# Nanobody design against a PqqD family protein

Target, a PqqD family protein from an unclassified Paenibacillus: MKNKINKHLIVYEEDEEIILLNLVDNKFFALDFISSIFWKQINLEKENKEIVDYISKQFEVTKEQVQKDLEIFLRDLKKSGVIITE

Starting nanobody, numbered sequentially along the chain: QVQLVESGGGLVQAGDSLRLACAASGITDDISNMGWFRQAPGKEREYIARISSLLGGAYYADSVKGRYTISRDNAKNTAYLQMNSLKPEDTANYYCAAADDAFRRVGESQYDYWGQGTQVTVSS

The predicted pose of the binder on its target:
Amino acid sequence: MKNKINKHLIVYEEDEEIILLNLVDNKFFALDFISSIFWKQINLEKENKEIVDYISKQFEVTKEQVQKDLEIFLRDLKKSGVIITE
Amino acid sequence: QVQLVESGGGLVQAGDSLRLACAASGITDDISNMGWFRQAPGKEREYIARISSLLGGAYYADSVKGRYTISRDNAKNTAYLQMNSLKPEDTANYYCAAADDAFRRVGESQYDYWGQGTQVTVSS
């Protein structure tokens, strides 16, 4: 499943942190180290299974834990308008 | 609605350790950040630490780095703050806070829910 990224988003990265600026409402969101890694995989338009496999291997955590956390983060990105459903 | 209740505060001596707990109840499914702030008398509320639901990522303010450890028990919806090598300047009212998203939240205004606080007093 692919996630649609808001076309009016500016992405700024410095020192392994990412700031997302939504130009429609001028709201910005800061990502810490771990959430930035989730974001980069989402931004590469990978399917959710591929994202889970990558992060599970990189952090040596179960795919079940990563899947749950990815679902939480995707929900947060949707609520913030960073990604769009439909 | 989410309610946060802090516990574990008290009077201790310099050099001691203390563990604070913050129990979340209510509609907690959306809680993705839990954090701790403190407020010493006459000072503004200070961000200390937060723990994210994303892989349990823990983050700390420079003022407490190396002495404090934050952790979370997801089954109990409870965050813990382990405070070691306490100093008199750690004396403060300690507040638990929570936010509905996993974004980086270090400012007081960025948190949606707050506890009533638990007092920690460190004597010399």

All structures and outcomes here are computed predictions, not laboratory measurements.

Trial 1. Leu55Gln+Tyr59Asn changes CDR2. Binder Leu55 packs against target Ile34, Phe38 and Phe59, with a backbone hydrogen bond to Asp69. Binder Tyr59 rests on target Asp32 and hydrogen-bonds to it and to the Ile34 backbone. Under these replacements, predicted affinity falls sharply from that of the starting design. The variant has no reliable pose. Glutamine probably suits the hydrophobic patch poorly, and asparagine lacks tyrosine's reach.

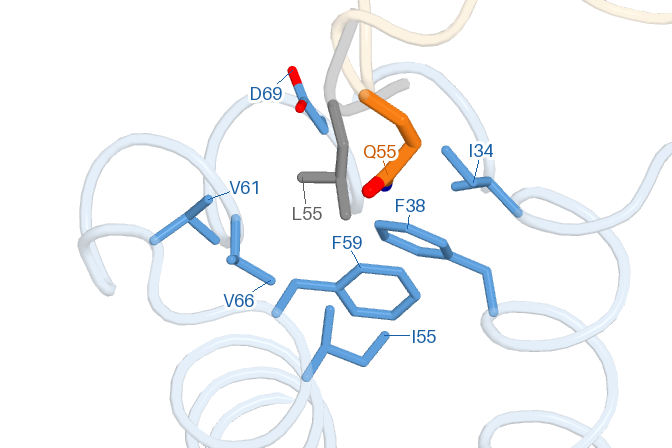
Leu55Gln, laid onto the earlier design's pose near target Ile34, Phe38 and Phe59, with the old side chain gray, the new one orange and target residues blue. In every panel, a dashed line is a polar contact in that particular model; some don't hold up in repeat predictions, and the text doesn't count them.

Trial 2. Asp30Ser+Ser32Arg changes CDR1, where binder Asp30 forms a salt bridge with target Arg75 and Ser32 grazes target Ile72 and Arg75. The pair seems to hurt predicted binding. Ser30 makes no lasting contact, and binder Asp101 leaves target Asp76. Arg32 packs on Ile72 and bridges to Asp76, but lies near Arg75. Trading attraction to Arg75 for repulsion probably outweighs the new contacts.

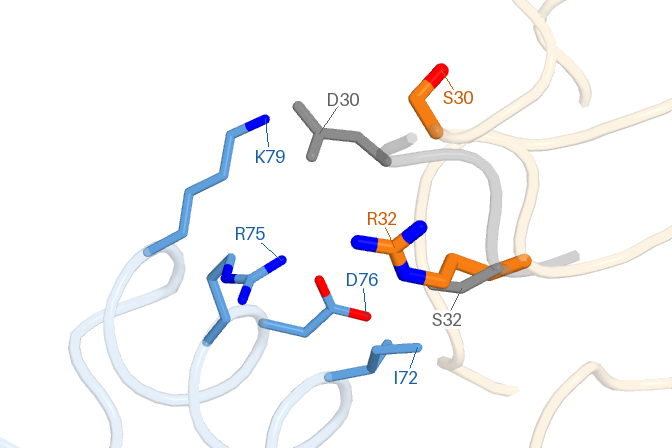
Asp30Ser+Ser32Arg with target Ile72, Arg75 and Asp76.

Trial 3. Tyr59Phe+Ala102Trp replaces the binder tyrosine that bonds to target Asp32 and Ile34, and a CDR3 alanine whose backbone bonds to target Asp76. The combination greatly impairs modelled binding. No dependable pose emerges. Phenylalanine lacks the hydrogen-bonding hydroxyl, and tryptophan may be too large to fit against the target helix; either could be responsible.

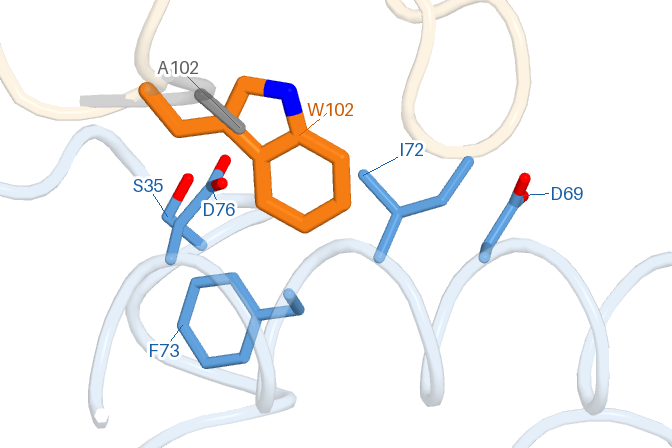
Ala102Trp with target Ile72, Phe73 and Asp76.

Trial 4. Ser32Glu+Ala102Val alters two small binder residues: Ser32 brushes target Ile72 and Arg75, and Ala102 bonds to target Asp76 through its backbone. Set against the starting design, the variant is a stronger predicted binder and becomes the best design so far. Glu32 packs on Ile72 and forms a salt bridge with Arg75. Val102 keeps the backbone bond and packs on Phe73 and Asp76, while binder Arg50 settles against target Asp32. Complementary charge and modest added bulk may both help.

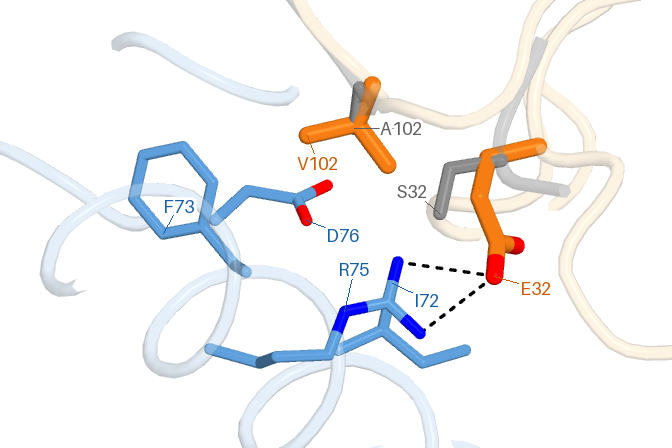
Ser32Glu+Ala102Val with target Ile72, Phe73, Arg75 and Asp76.

Trial 5. Leu55Asp+Gly57Ala replaces the binder leucine lying on target Ile34, Phe38 and Phe59, and a glycine that only skims Ile34. Benchmarked against the best design so far, the variant ranks far lower for predicted binding. Asp55 keeps the backbone bond to target Asp69, but loses the hydrophobic packing and puts like charges together, the likeliest cause. Ala57 still only skims Ile34. Binder Arg50 and Tyr59 loosen their hold on target Asp32, and binder Leu54 leaves target Phe73.

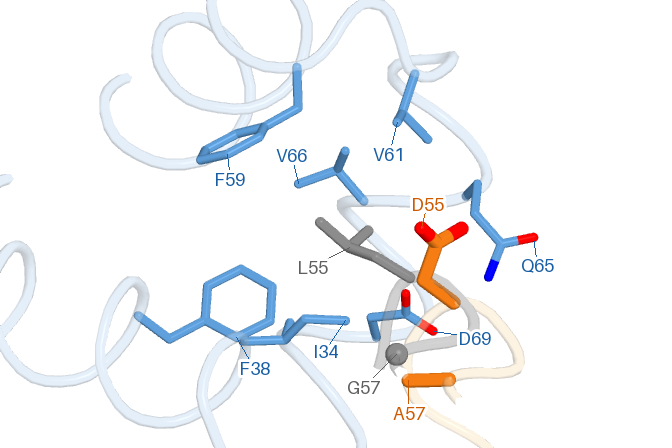
Leu55Asp+Gly57Ala with target Ile34, Phe38, Phe59 and Asp69.

Trial 6. In Ser53Asn+Phe103Met, the binder's original serine in CDR2 lightly touches target Gln65 and Asp69, and its phenylalanine in CDR3 nestles among target Phe29, Leu31, Asp76, Leu77 and Ser80. The variant behaves in the model as a severely compromised binder. Its placement is uncertain. Flexible methionine may fill this largely hydrophobic pocket less well than a flat ring, though Asn53 could also contribute.

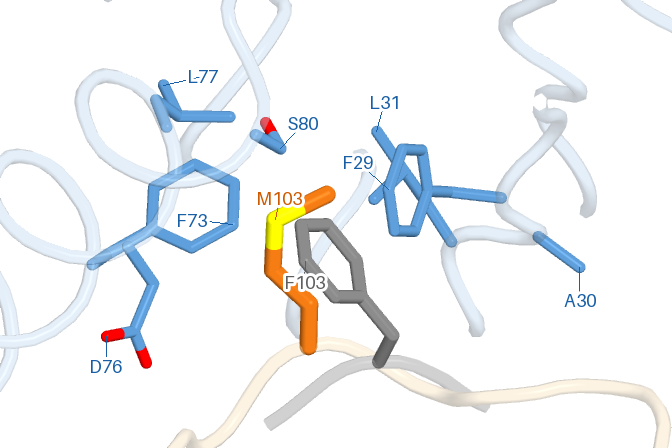
Phe103Met with target Phe29, Leu31, Leu77 and Ser80.

Trial 7. Phe103Leu+Arg104Tyr changes the same pocket residue and its neighbor. Binder Arg104 packs on target Glu17 and Ala30, with a salt bridge to the former and a backbone-to-backbone hydrogen bond to the latter. Under this pair, computed affinity drops steeply. Leu103 gains target Phe73 but loses Leu31 and Ser80, and Tyr104 holds only Ala30. Binder Arg50 and Tyr59 lose contacts with target Asp32, and binder Asp101 sits unfavorably near target Asp76. A poorer fit in CDR3 may unsettle the wider interface.

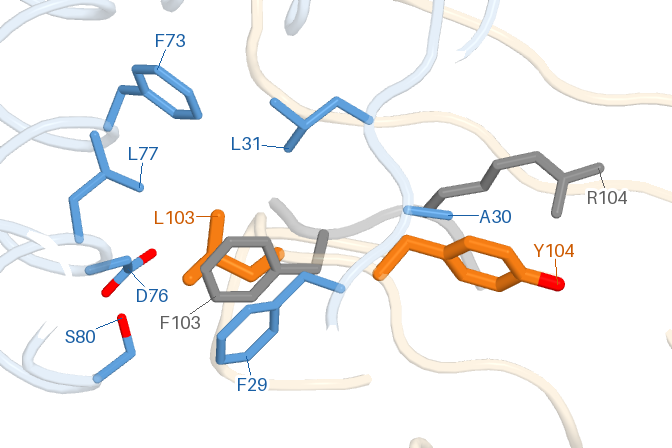
Phe103Leu+Arg104Tyr with target Phe29, Ala30, Leu31 and Phe73.

Trial 8. Ser53Arg+Phe103Leu again replaces the binder serine near target Gln65 and Asp69 and the ring in the Phe29 pocket. These replacements appear to hurt modelled binding. Arg53 packs on target Ile72 but approaches the like-charged Lys68, and Leu103 again misses Leu31 and Ser80. Binder Asp101 bridges to target Lys79 while crowding Asp76, binder Arg105 reaches Phe29, and binder Arg104 stops packing on Glu17. Repulsion and an underfilled pocket probably outweigh the gains.

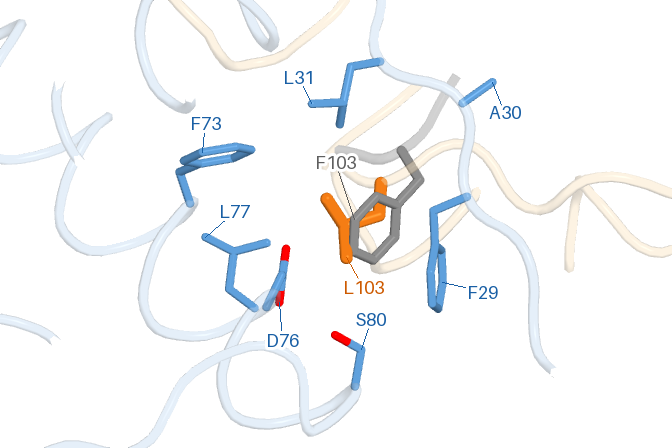
Phe103Leu with target Phe29, Leu31, Phe73 and Ser80.

Trial 9. Arg104Ser+Ser109Glu replaces the binder arginine that holds target Glu17 and Ala30, and a CDR3 serine with no stable target contact. The pair improves predicted binding and is carried forward. Ser104 gives up the salt bridge, keeps the backbone bond to Ala30, and packs on target Ala30, Leu31 and Asp32. Glu109 also stays clear of the target. A small residue may lie more snugly along the strand, but the contacts do not establish which replacement helps.

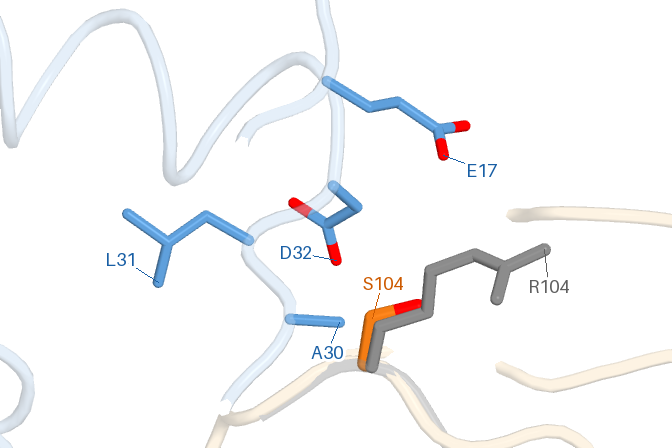
Arg104Ser with target Glu17, Ala30, Leu31 and Asp32.

Trial 10. Tyr59Arg+Asp101Pro removes the binder tyrosine at target Asp32 and Ile34, and the CDR3 aspartate resting on target Asp76. Set against the best design so far, the variant is a much weaker predicted binder. The model cannot place it with confidence. Despite acidic target residues nearby, arginine may not reproduce tyrosine's packing and bonding geometry, and proline could distort CDR3.

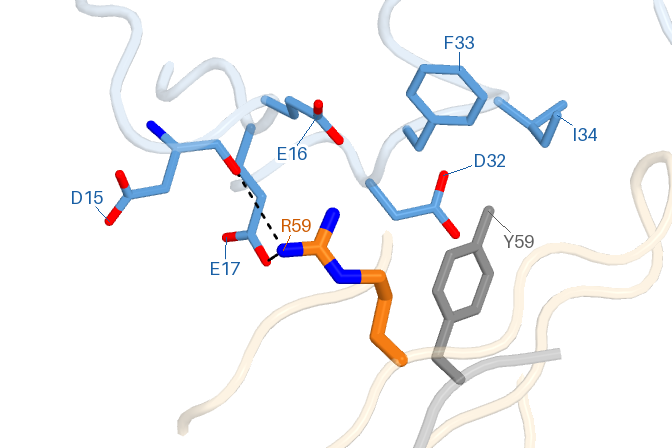
Tyr59Arg with target Glu17, Asp32, Phe33 and Ile34.

Trial 11. Leu54Tyr+Asp101Phe puts rings in place of binder Leu54, which sits against target Ser35, Asp69 and Phe73, and Asp101, which touches target Asp76. Compared with the best design so far, the variant ranks much lower in computed binding. No trustworthy pose is found. Tyrosine may overfill the space between the target helices, and phenylalanine may suit the charged surface around Asp76 poorly.

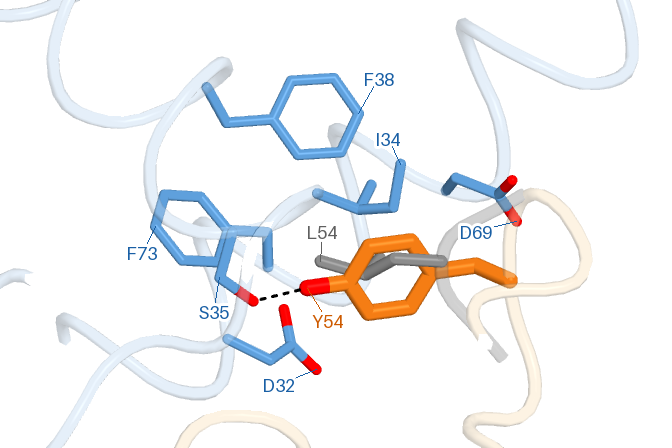
Leu54Tyr with target Ser35, Phe38, Asp69 and Phe73.

Trial 12. Tyr59Phe+Ser104Pro alters two hydrogen-bonding binder residues: Tyr59 bonds to target Asp32 and Ile34, and Ser104 bonds to target Ala30 while lying along residues 30 to 32. The variant is modelled as a compromised binder. Both new residues still pack on the target, but the hydrogen bonds at both positions vanish. Phenylalanine has no hydroxyl and proline no backbone NH, which suggests that packing alone is not enough here.

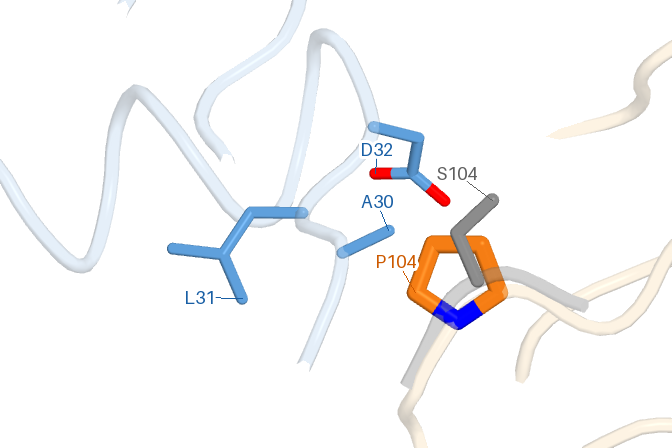
Ser104Pro with target Ala30, Leu31 and Asp32.

Trial 13. Val102Gln+Ser104Gln changes the binder residues flanking Phe103. Val102 packs on target Phe73 and Asp76, and Ser104 follows the target strand at Ala30. Under the two glutamines, expected affinity goes down heavily. The pose is too uncertain to give contacts. A longer, polar side chain probably fits poorly against Phe73, though a contribution from Gln104 cannot be excluded.

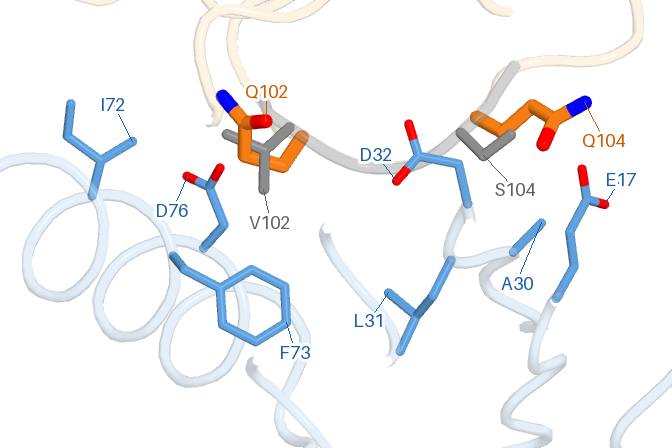
Val102Gln+Ser104Gln with target Ala30, Leu31, Phe73 and Asp76.

Trial 14. Glu32Ser+Ser104Arg restores two starting residues, replacing the binder glutamate that holds target Ile72 and Arg75 and the serine beside target Ala30, Leu31 and Asp32. The reversal seems to hurt computed binding. Ser32 offers Arg75 only a hydrogen bond. Arg104 regains the Glu17 salt bridge and keeps Ala30 but leaves Leu31 and Asp32, and binder Phe103 stops packing on target Asp76. Losing the charge pair with Arg75 is a plausible cause, though it is not isolated.

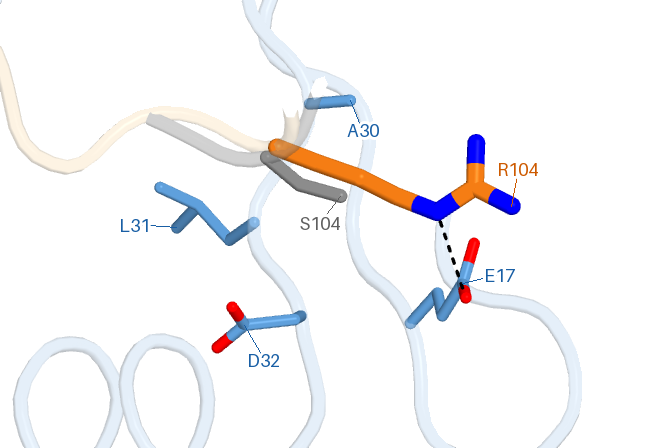
Ser104Arg with target Glu17, Ala30, Leu31 and Asp32.

Trial 15. Gly57Ala+Val106Thr changes the binder glycine that skims target Ile34 and a CDR3 valine with no persistent target contact. The combination improves modelled binding and becomes the best design so far. Ala57 now packs on Ile34, while Thr106 stays off the target. The added methyl may extend the hydrophobic contact made by binder Leu55, which was absent when Ala57 appeared in trial 5. An indirect effect of Thr106 remains possible.

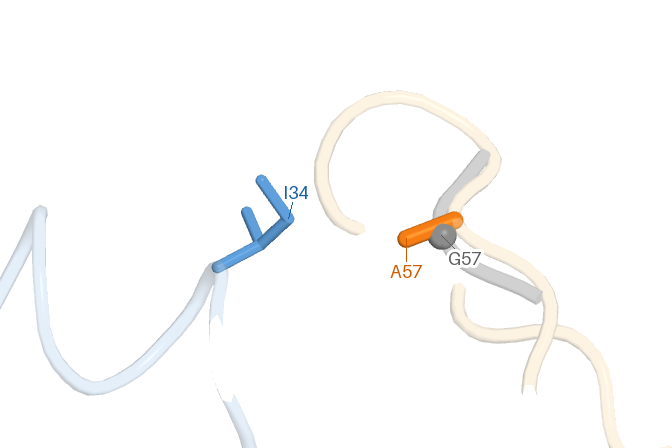
Gly57Ala with target Ile34.

Trial 16. Leu54Ile+Ser104Arg replaces the binder leucine against target Ser35, Asp69 and Phe73, and the serine along target residues 30 to 32. Set against the best design so far, the variant is a roughly equivalent predicted binder and is not carried forward. Ile54 trades Ser35 for Phe38, keeping Asp69 and Phe73. Arg104 bridges to Glu17 and retains the backbone bond to Ala30. Both replacements appear tolerated, although opposite effects could be cancelling.

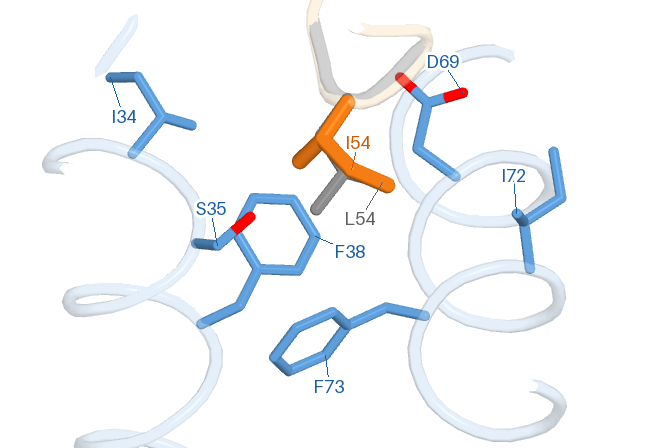
Leu54Ile with target Ser35, Phe38, Asp69 and Phe73.

The best design overall comes from trial 15 and carries Ser32Glu+Gly57Ala+Ala102Val+Arg104Ser+Val106Thr+Ser109Glu. It is predicted to bind far better than the starting design, with a confidently modelled interface.

Final sequence: QVQLVESGGGLVQAGDSLRLACAASGITDDIENMGWFRQAPGKEREYIARISSLLGAAYYADSVKGRYTISRDNAKNTAYLQMNSLKPEDTANYYCAAADDVFSRTGEEQYDYWGQGTQVTVSS

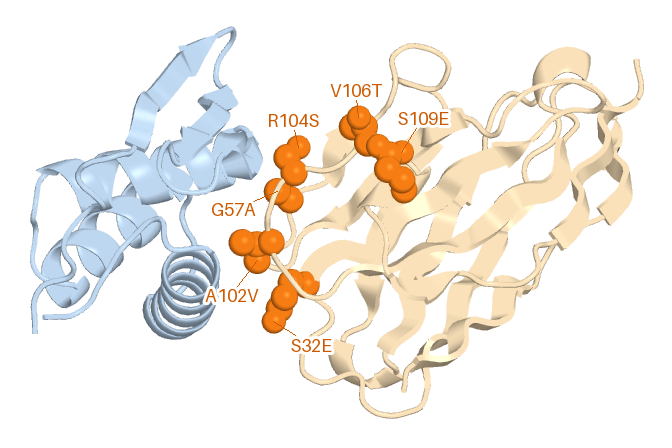
The whole final complex, with the target pale blue, the binder pale orange and side chains that differ from the start shown as orange spheres.

Since replacements came in pairs, the preferences of single positions are inferred. The predictions favor two hydrophobic anchors on the binder. In CDR2, Leu55 covers target Ile34, Phe38 and Phe59, flanked by leucine or isoleucine at 54 and alanine at 57. In CDR3, Phe103 fills the pocket at target Phe29, Leu31 and Leu77, with a compact valine at 102 against Phe73.

Around these anchors, the predictions favor acidic residues at binder 30 and 32 facing target Arg75, and binder Arg50 and Tyr59 holding target Asp32. Position 104 needs a backbone able to bond to target Ala30, which both serine and arginine provide. They disfavor polar or acidic residues at 55, losing the hydroxyl at 59 or the ring at 103, large rings at 54, 101 or 102, glutamine at 102, proline at 101 or 104, and positive charge near target Lys68 or Arg75.